# Fitting a minibinder to an S4 RNA-binding domain

A tyrosine in one of the target's loops is the landmark of this site, with side chains from both binder helices resting against it. Beside it lie a helix rich in small hydrophobic residues, a stretch of strand and several arginines. The target is an RNA-binding S4 domain-containing protein from Hyphomicrobiales, possibly just one domain of it, and the binder has 80 residues, with two helices and an acidic tail.

Target sequence: MAASARAKRPTPIRLSPSSPRSSNSLKTPSSASALRDPLDSQRVDKWLWHARVVRTRSAATALAAAGYVRVNGTRVAAGQAVRRGDVVTVALDRSVRVMAVQDFSERRGDSTRARGLYRAVRA

Starting binder: SSSSSGYMTPITAKILADAKAKAEAENAELIEAAKGSEEAQEKAWEATSITVFKIFNESLEENGEEDDDDNFNDEEEKEG

Predicted starting complex, target first:
């Protein structure tokens, strides 16, 4: 009885056949954007520029840093993040504008898109 | 100076400082009165801010406006 040279390297478990992950997308009724971490907040200076309140990003940053932008009644630095429901106050066009943050965009859009980022709050 | 201070350029910062100085001069009486009451402080802030915004925008136009558009993708996606 020869000791069988057990070739005990049993076949390595056959490599997981690249079983196709059937992308069963019917489980996610895409009510949300594809990414879980969309814009949930944004620097107030960038937001002002996207909302077309200020012409350039540099100008938005300068105004906020100099104390001409308030969030929820308090002056804020240009890098202060704002969230939906925050109230941004800034002087525009001979009057103070009060704007409730409604949305954010990944890029600056046209005027119609910019109007969608806020709701005017005046009374 | 060659500081890389985010969005604000040295020219924009100077234009804002000049606009602020002019606005404060134009609203000096309101600003002086503001030291006495919260209501006066609000009026001074409103009047000064409107004046700053007006002067600042006029100066930006004179210096060649460069309207940024979204061709600068913010690759700095810094969450956190």
């Amino acid at each position: 009885m020869a000791a069988s040279a057990r070739a005990k390297r049993p076949t390595p478990i056959r490599l997981s056949p690249s079983s196709p992950r059937s992308s069963n997308s019917l489980k996610t009724p895409s009510s949300a954007s594809a990414l879980r971490d969309p814009l949930d907040s944004q620097r107030v200076d960038k937001w002002l520029w996207h909302a077309r309140v200020v012409r350039t990003r540099s100008a938005a940053t300068a105004l906020a840093a100099a104390g001409y932008v308030r969030v929820n009644g308090t002056r804020v630095a240009a890098g202060q993040a704002v969230r939906r429901g925050d109230v941004v106050t800034v002087a525009l066009d001979r009057s103070v504008r009060v704007m409730a943050v409604q949305d954010f965009s990944e890029r600056r859009g046209d005027s119609t898109r910019a109007r969608g980022l806020y709701r005017a709050v005046r009374a | 100076s060659s500081s890389s201070s985010g969005y604000m350029t040295p020219i924009t910062a100077k234009i804002l400082a000049d606009a602020k100085a002019k606005a404060e001069a134009e609203n000096a009486e309101l600003i002086e009165a503001a030291k006495g009451s919260e209501e006066a402080q609000e009026k001074a802030w409103e009047a000064t801010s409107i004046t700053v915004f007006k002067i600042f925008n006029e100066s930006l136009e004179e210096n060649g406006e460069e309207d940024d558009d979204d061709n600068f993708n913010d690759e700095e996606e810094k969450e956190g």

The structures are computed, and every effect on binding is a judgment drawn from how a prediction model rates the interface, not a measurement. Each trial is compared with the reference, the best design up to that point.

## 1. I50T

I50, on the binder's second helix, packs against target A91, R94 and S95. With threonine there, predicted affinity is essentially unchanged, and the reference stays. T50 keeps only the R94 contact, while binder F53 picks up target D93. The full bulk of isoleucine seems dispensable in this pose.

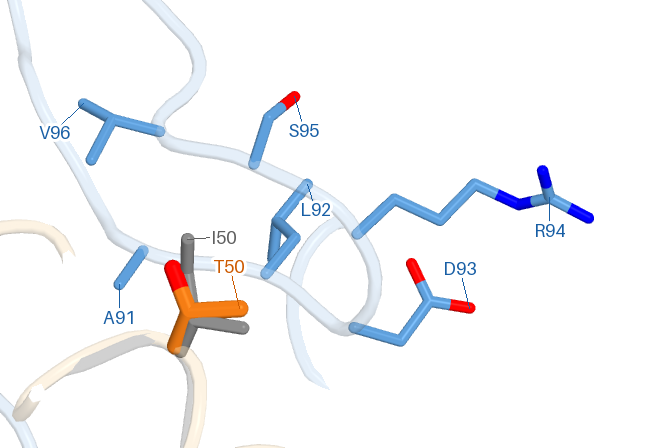
I50T near target A91, R94 and S95, with the old side chain in gray, the new one in orange and target residues in blue. Each close-up shows one of several predicted models, with close polar atoms joined by dashes; the description keeps to bonds found in a majority of the models.

## 2. E42A and V52P

Both substitutions fall in the second helix, where E42 forms a salt bridge with target R70 and V52 packs on the landmark tyrosine, Y68. Predicted affinity is far lower, and the pair is dropped. The variant has no reliable pose to inspect. Proline lacks the amide hydrogen a helix needs, which makes it the natural suspect, but the salt bridge is removed at the same time.

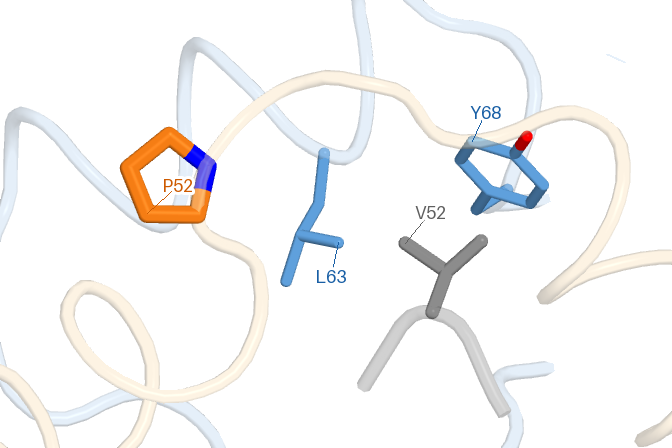
V52P by target L63 and Y68, with the variant laid onto the earlier design's pose.

## 3. E42N

Here the binder glutamate that pairs with target R70 becomes a neutral amide. Predicted affinity holds level, so E42 remains. N42 hydrogen-bonds to R70, and binder I50 loses touch with target A91. A polar partner for this arginine apparently serves about as well as a charged one.

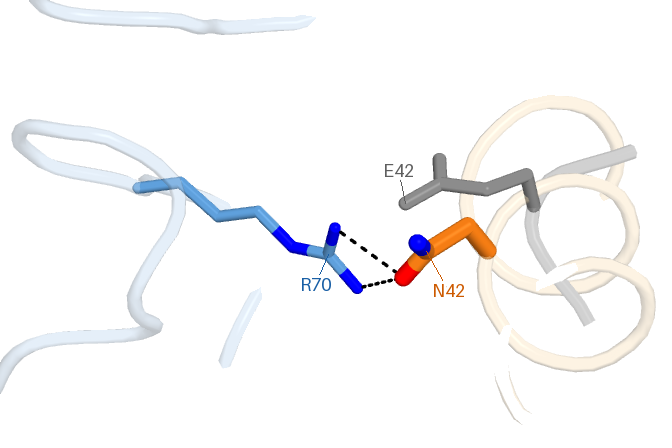
E42N beside target R70.

## 4. E46R and F56W

On the second helix, E46 lies against target V96, and F56 against target A59 and L63. Together the substitutions give lower predicted affinity and are discarded. The model cannot place this binder with confidence. Tryptophan may be too large to sit against the target helix, or the new arginine may be repelled by a basic surface; the trial cannot separate the two.

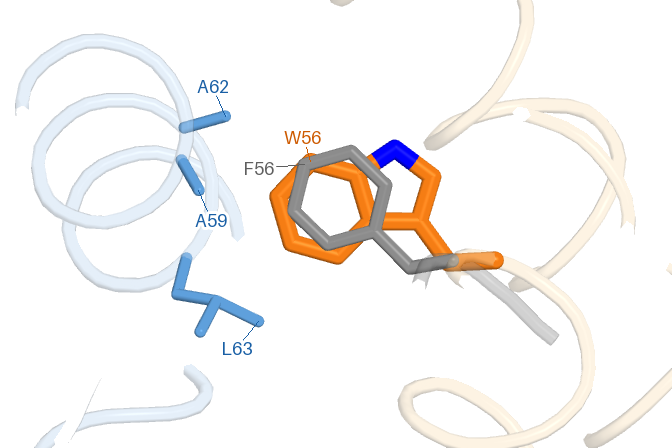
F56W with target A59, A62 and L63.

## 5. E61I and D67N

Binder E61, on the second helix, packs on target R55 and forms a salt bridge with it, while D67 in the tail only grazes target R55, T56 and R108. Removing both charges makes no appreciable difference to predicted affinity, and the reference stands. I61 still packs on R55, and N67 remains marginal. Binder D69 gains a salt bridge to R108, which may offset the one lost.

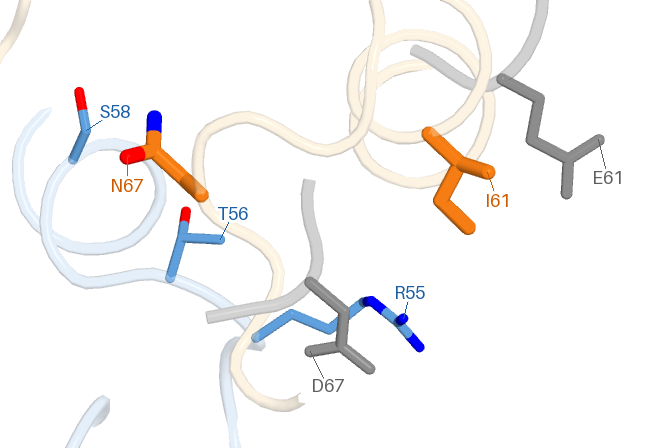
D67N and E61I near target R55, T56 and S58, with the old binder laid onto the new pose.

## 6. E42R and E65R

Two binder glutamates become arginines: E42, the partner of target R70, and E65, a tail residue with no lasting target contact. Predicted affinity is lower, and neither is kept. No dependable pose emerges. Since asparagine is tolerated at 42, adding positive charge near the target's arginines is a likelier problem than losing the salt bridge, though either substitution could be responsible.

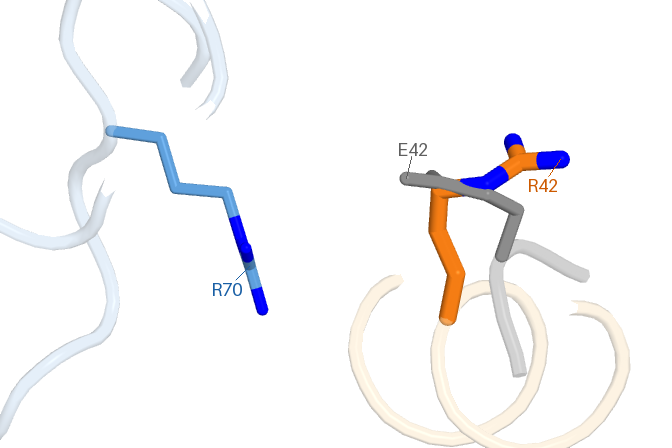
E42R and target R70.

## 7. L16V

L16 extends from the binder's first helix to target A62, L63 and A66. Shortening it leaves predicted affinity about where it was, so leucine stays. V16 reaches only A62, but the binder shifts, bringing its T48 onto target Y68 and its D68 onto target T56. Those contacts may compensate for the lost packing.

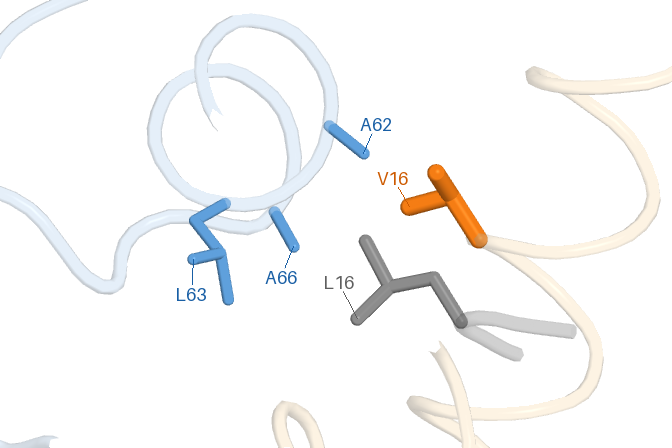
L16V facing target A62, L63 and A66.

## 8. I50V and D67E

Binder I50, which touches target A91, R94 and S95, is trimmed, and the loosely engaged tail residue D67 is lengthened. Predicted affinity is much the same, and the reference is retained. V50 keeps R94 and S95, while E67 forms salt bridges with target R52 and R108 and packs on R55 and R108. Binder D68 also engages target R55 and T56, but binder W45 loses its hydrogen bond to the backbone of target G67. The gains and losses may simply cancel.

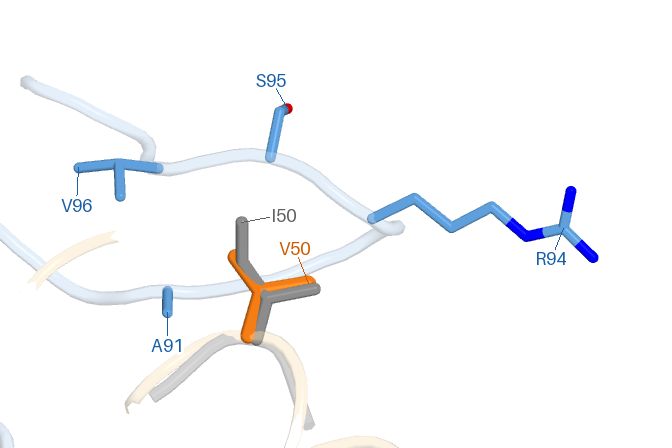
I50V with target A91, R94, S95 and V96.

## 9. K20I and F53H

K20, on the first helix, rests on target Y68, and F53, on the second, packs against target L63 and L92. This pair is set aside, as predicted affinity comes out lower. The pose is too uncertain to read contacts from. A smaller, more polar histidine plausibly suits the two leucines poorly, although the loss of lysine's long chain and charge could also matter.

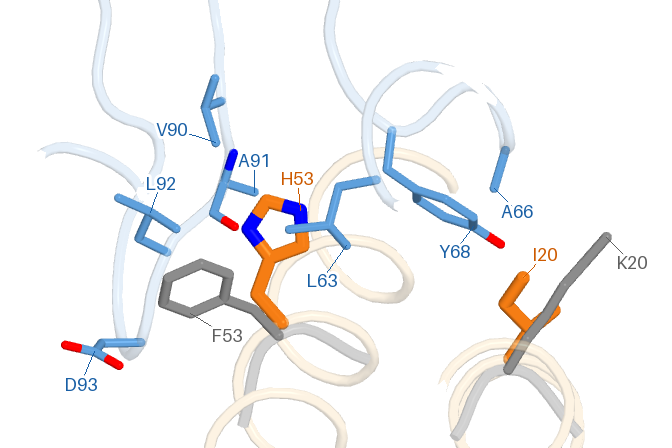
F53H and K20I among target L63, A66, Y68 and L92.

## 10. F56L and E75D

Binder F56 sits on target A59 and L63, whereas E75, far down the tail, has no steady partner. Predicted affinity is higher, and this design becomes the reference.

L56 keeps A59 and L63 and adds target A62, while D75 stays unengaged. The pose shifts: binder W45 meets target R75, T48 packs on target Y68, and S49 hydrogen-bonds to the backbone of target A91. Binder Y7 gives up its contacts with target R57, S58 and T61. Leucine may fit the small side chains of the target helix better than a flat ring does, though it is not tested alone.

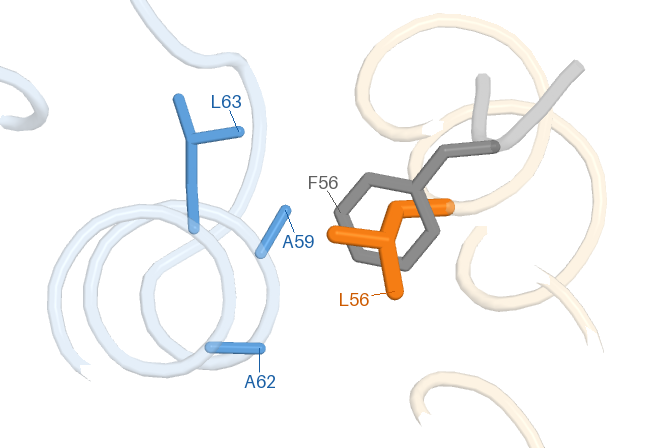
F56L against target A59, A62 and L63.

## 11. D75A

The binder's newly introduced D75 makes no persistent contact with the target. Alanine has no real effect on predicted affinity, and D75 is carried on. A75 finds no partner either. This indifference supports the inference that L56 drives the preceding gain.

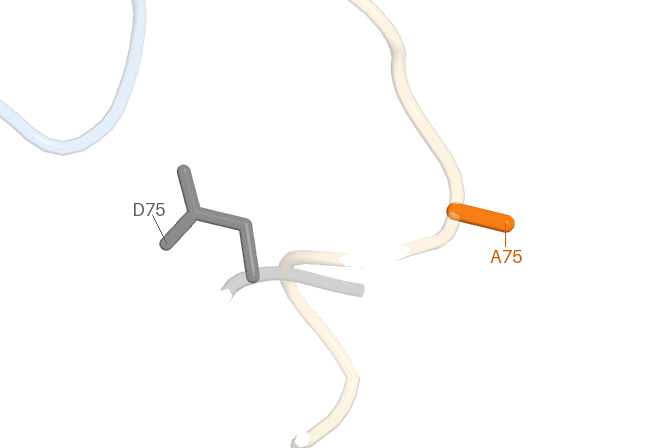
D75A, with the old binder laid onto the new pose and no target residue close enough to draw.

## 12. D67E

In the current reference, the tail's D67 merely brushes target W49 and R55. Predicted affinity barely moves with glutamate, which is not adopted here. E67 does reach target R108 to form a salt bridge. An exposed ion pair on a flexible tail may repay little more than it costs in lost water and mobility.

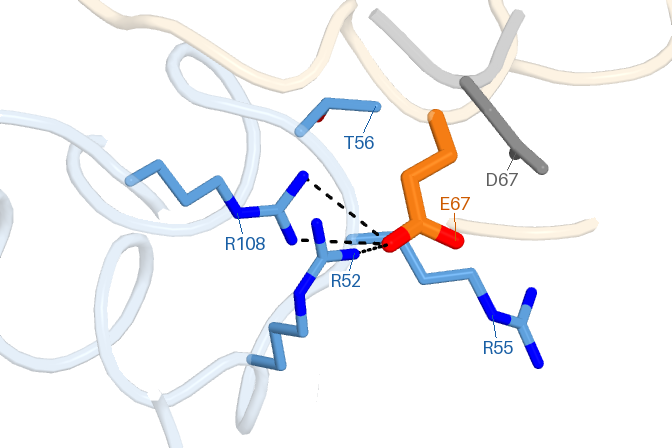
D67E near target R52, R55, T56 and R108.

## 13. F53Y

Binder F53 now lies among target V54, L63, L92 and D93. Adding a hydroxyl to the ring gives far higher predicted affinity, and the variant takes over as the reference.

Y53 preserves all of that packing and hydrogen-bonds to the backbone of target R55; binder K20 also gains contact with target A66. With only one substitution, the credit is clear. The likely reason is that tyrosine keeps a full ring against the hydrophobic residues while placing a polar tip where the backbone can use it, a combination the shorter histidine would struggle to supply.

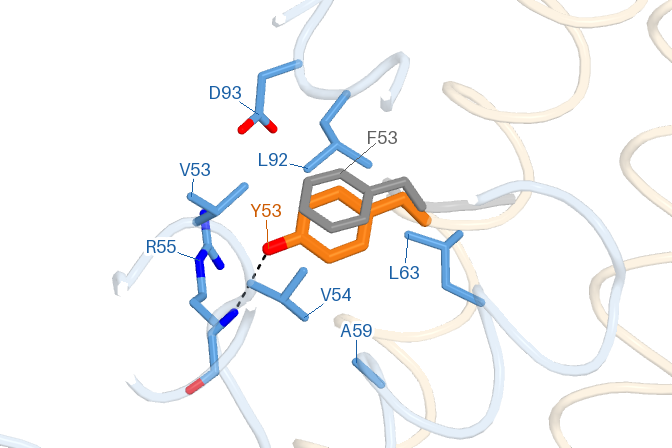
F53Y with target V54, R55, L63, L92 and D93.

## 14. S49W and I50M

These neighbors on the second helix both hydrogen-bond to the backbone of target A91, I50 through its own backbone. S49 also packs on target Y68 and A91, and I50 on A91, L92 and R94. The result is far lower predicted affinity, so both original residues stay. The prediction settles on no trustworthy arrangement. Tryptophan probably cannot fit where serine sits so close to the target, though methionine may share the blame.

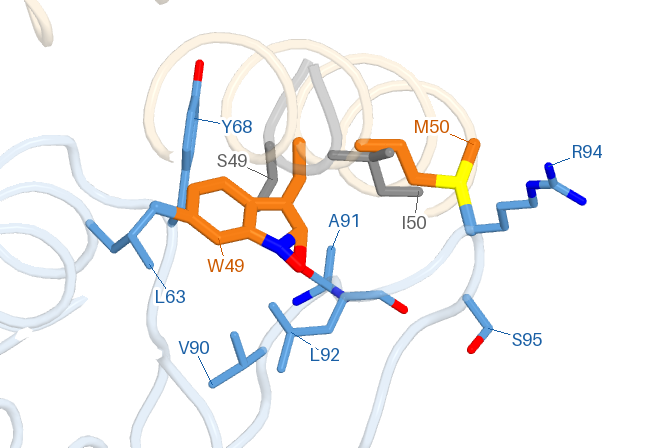
S49W and I50M beside target Y68, A91, L92 and R94.

## 15. D67E and F72W

Both positions are in the binder's tail, where D67 by now has a salt bridge to target R108 and F72 has no stable contact. Predicted affinity is far higher, making this the new reference.

W72 packs on target D45, K46, W49 and R57. E67 pairs with target R52 and R108 and lies against R55 and R108. Binder D68 adds a salt bridge to target R57 and a backbone hydrogen bond to R108, and binder M8 gains target T61. The broad indole, well suited to aromatic and cationic neighbors, may anchor the tail so that its acids can engage. D67E alone is neutral in trial 12, which points toward W72, but that background differs and the two may cooperate.

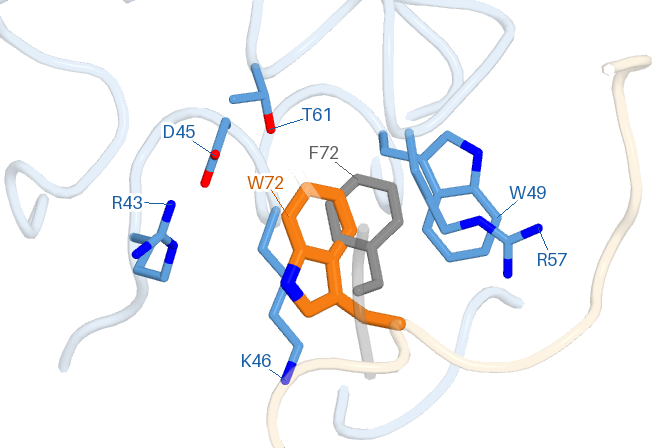
F72W with target D45, K46, W49 and R57, the old binder laid onto the new pose.

## 16. E66Y and N71D

In the tail, E66 makes glancing contact with target T56, and N71 hydrogen-bonds through its backbone to target R57. Predicted affinity shows no meaningful change, and the reference is kept. Y66 is just as peripheral, D71 retains the hydrogen bond, and binder M8 loses target T61. A bond made by the backbone would be expected to tolerate such a side-chain swap.

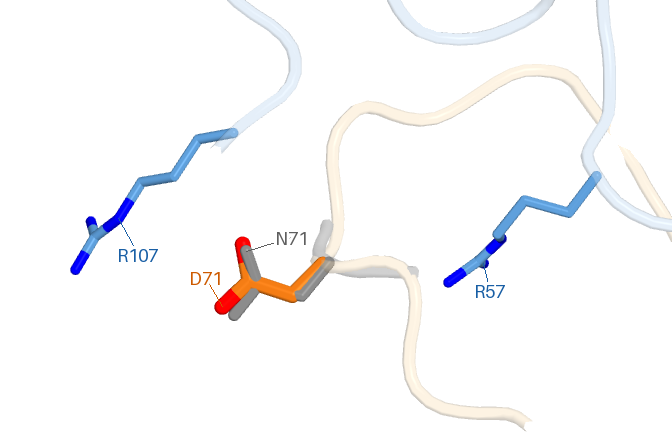
N71D near target R57 and R107.

## What this target wants from a binder

The best design is that of trial 15, carrying F53Y, F56L, D67E, F72W and E75D. Its predicted affinity is far higher than the starting binder's, and its interface is modelled with confidence.

Final binder: SSSSSGYMTPITAKILADAKAKAEAENAELIEAAKGSEEAQEKAWEATSITVYKILNESLEENGEEEDDDNWNDDEEKEG

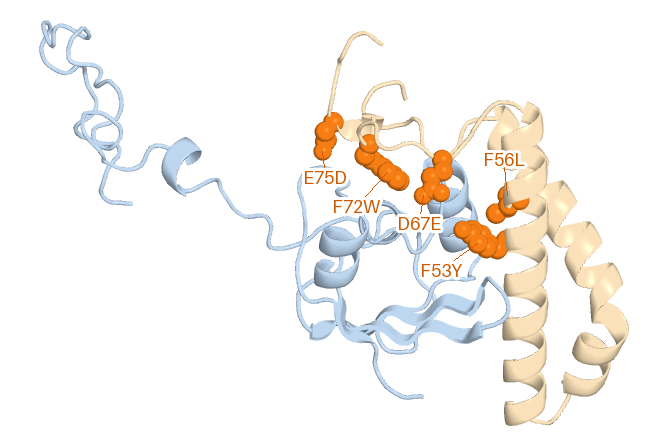
The whole final complex, with the target pale blue, the binder pale orange and side chains that differ from the start shown as orange spheres.

The predictions favor a binder whose second helix carries the core of the interface. Binder W45, T48, S49 and V52 gather around target Y68, with S49 and I50 hydrogen-bonded to the backbone of target A91. Position 49 probably needs to stay small. Position 53 is best served by tyrosine, which packs on target L63 and L92 and reaches the R55 backbone, and position 56 appears to prefer leucine against target A59 and A62.

In the tail, the predictions favor tryptophan at 72 against target W49 and its neighbors, with acids at 67 to 69 facing target R52, R57 and R108. An extra salt bridge alone brings little. Position 42 accepts an acid or an amide opposite target R70, positions 16 and 50 tolerated smaller side chains in the starting design, and position 75 seems largely indifferent.

The things to avoid are inferred from paired substitutions, so each is less certain: proline within the second helix, tryptophan at 49 or 56, histidine at 53, and arginine in place of the glutamates facing this basic surface.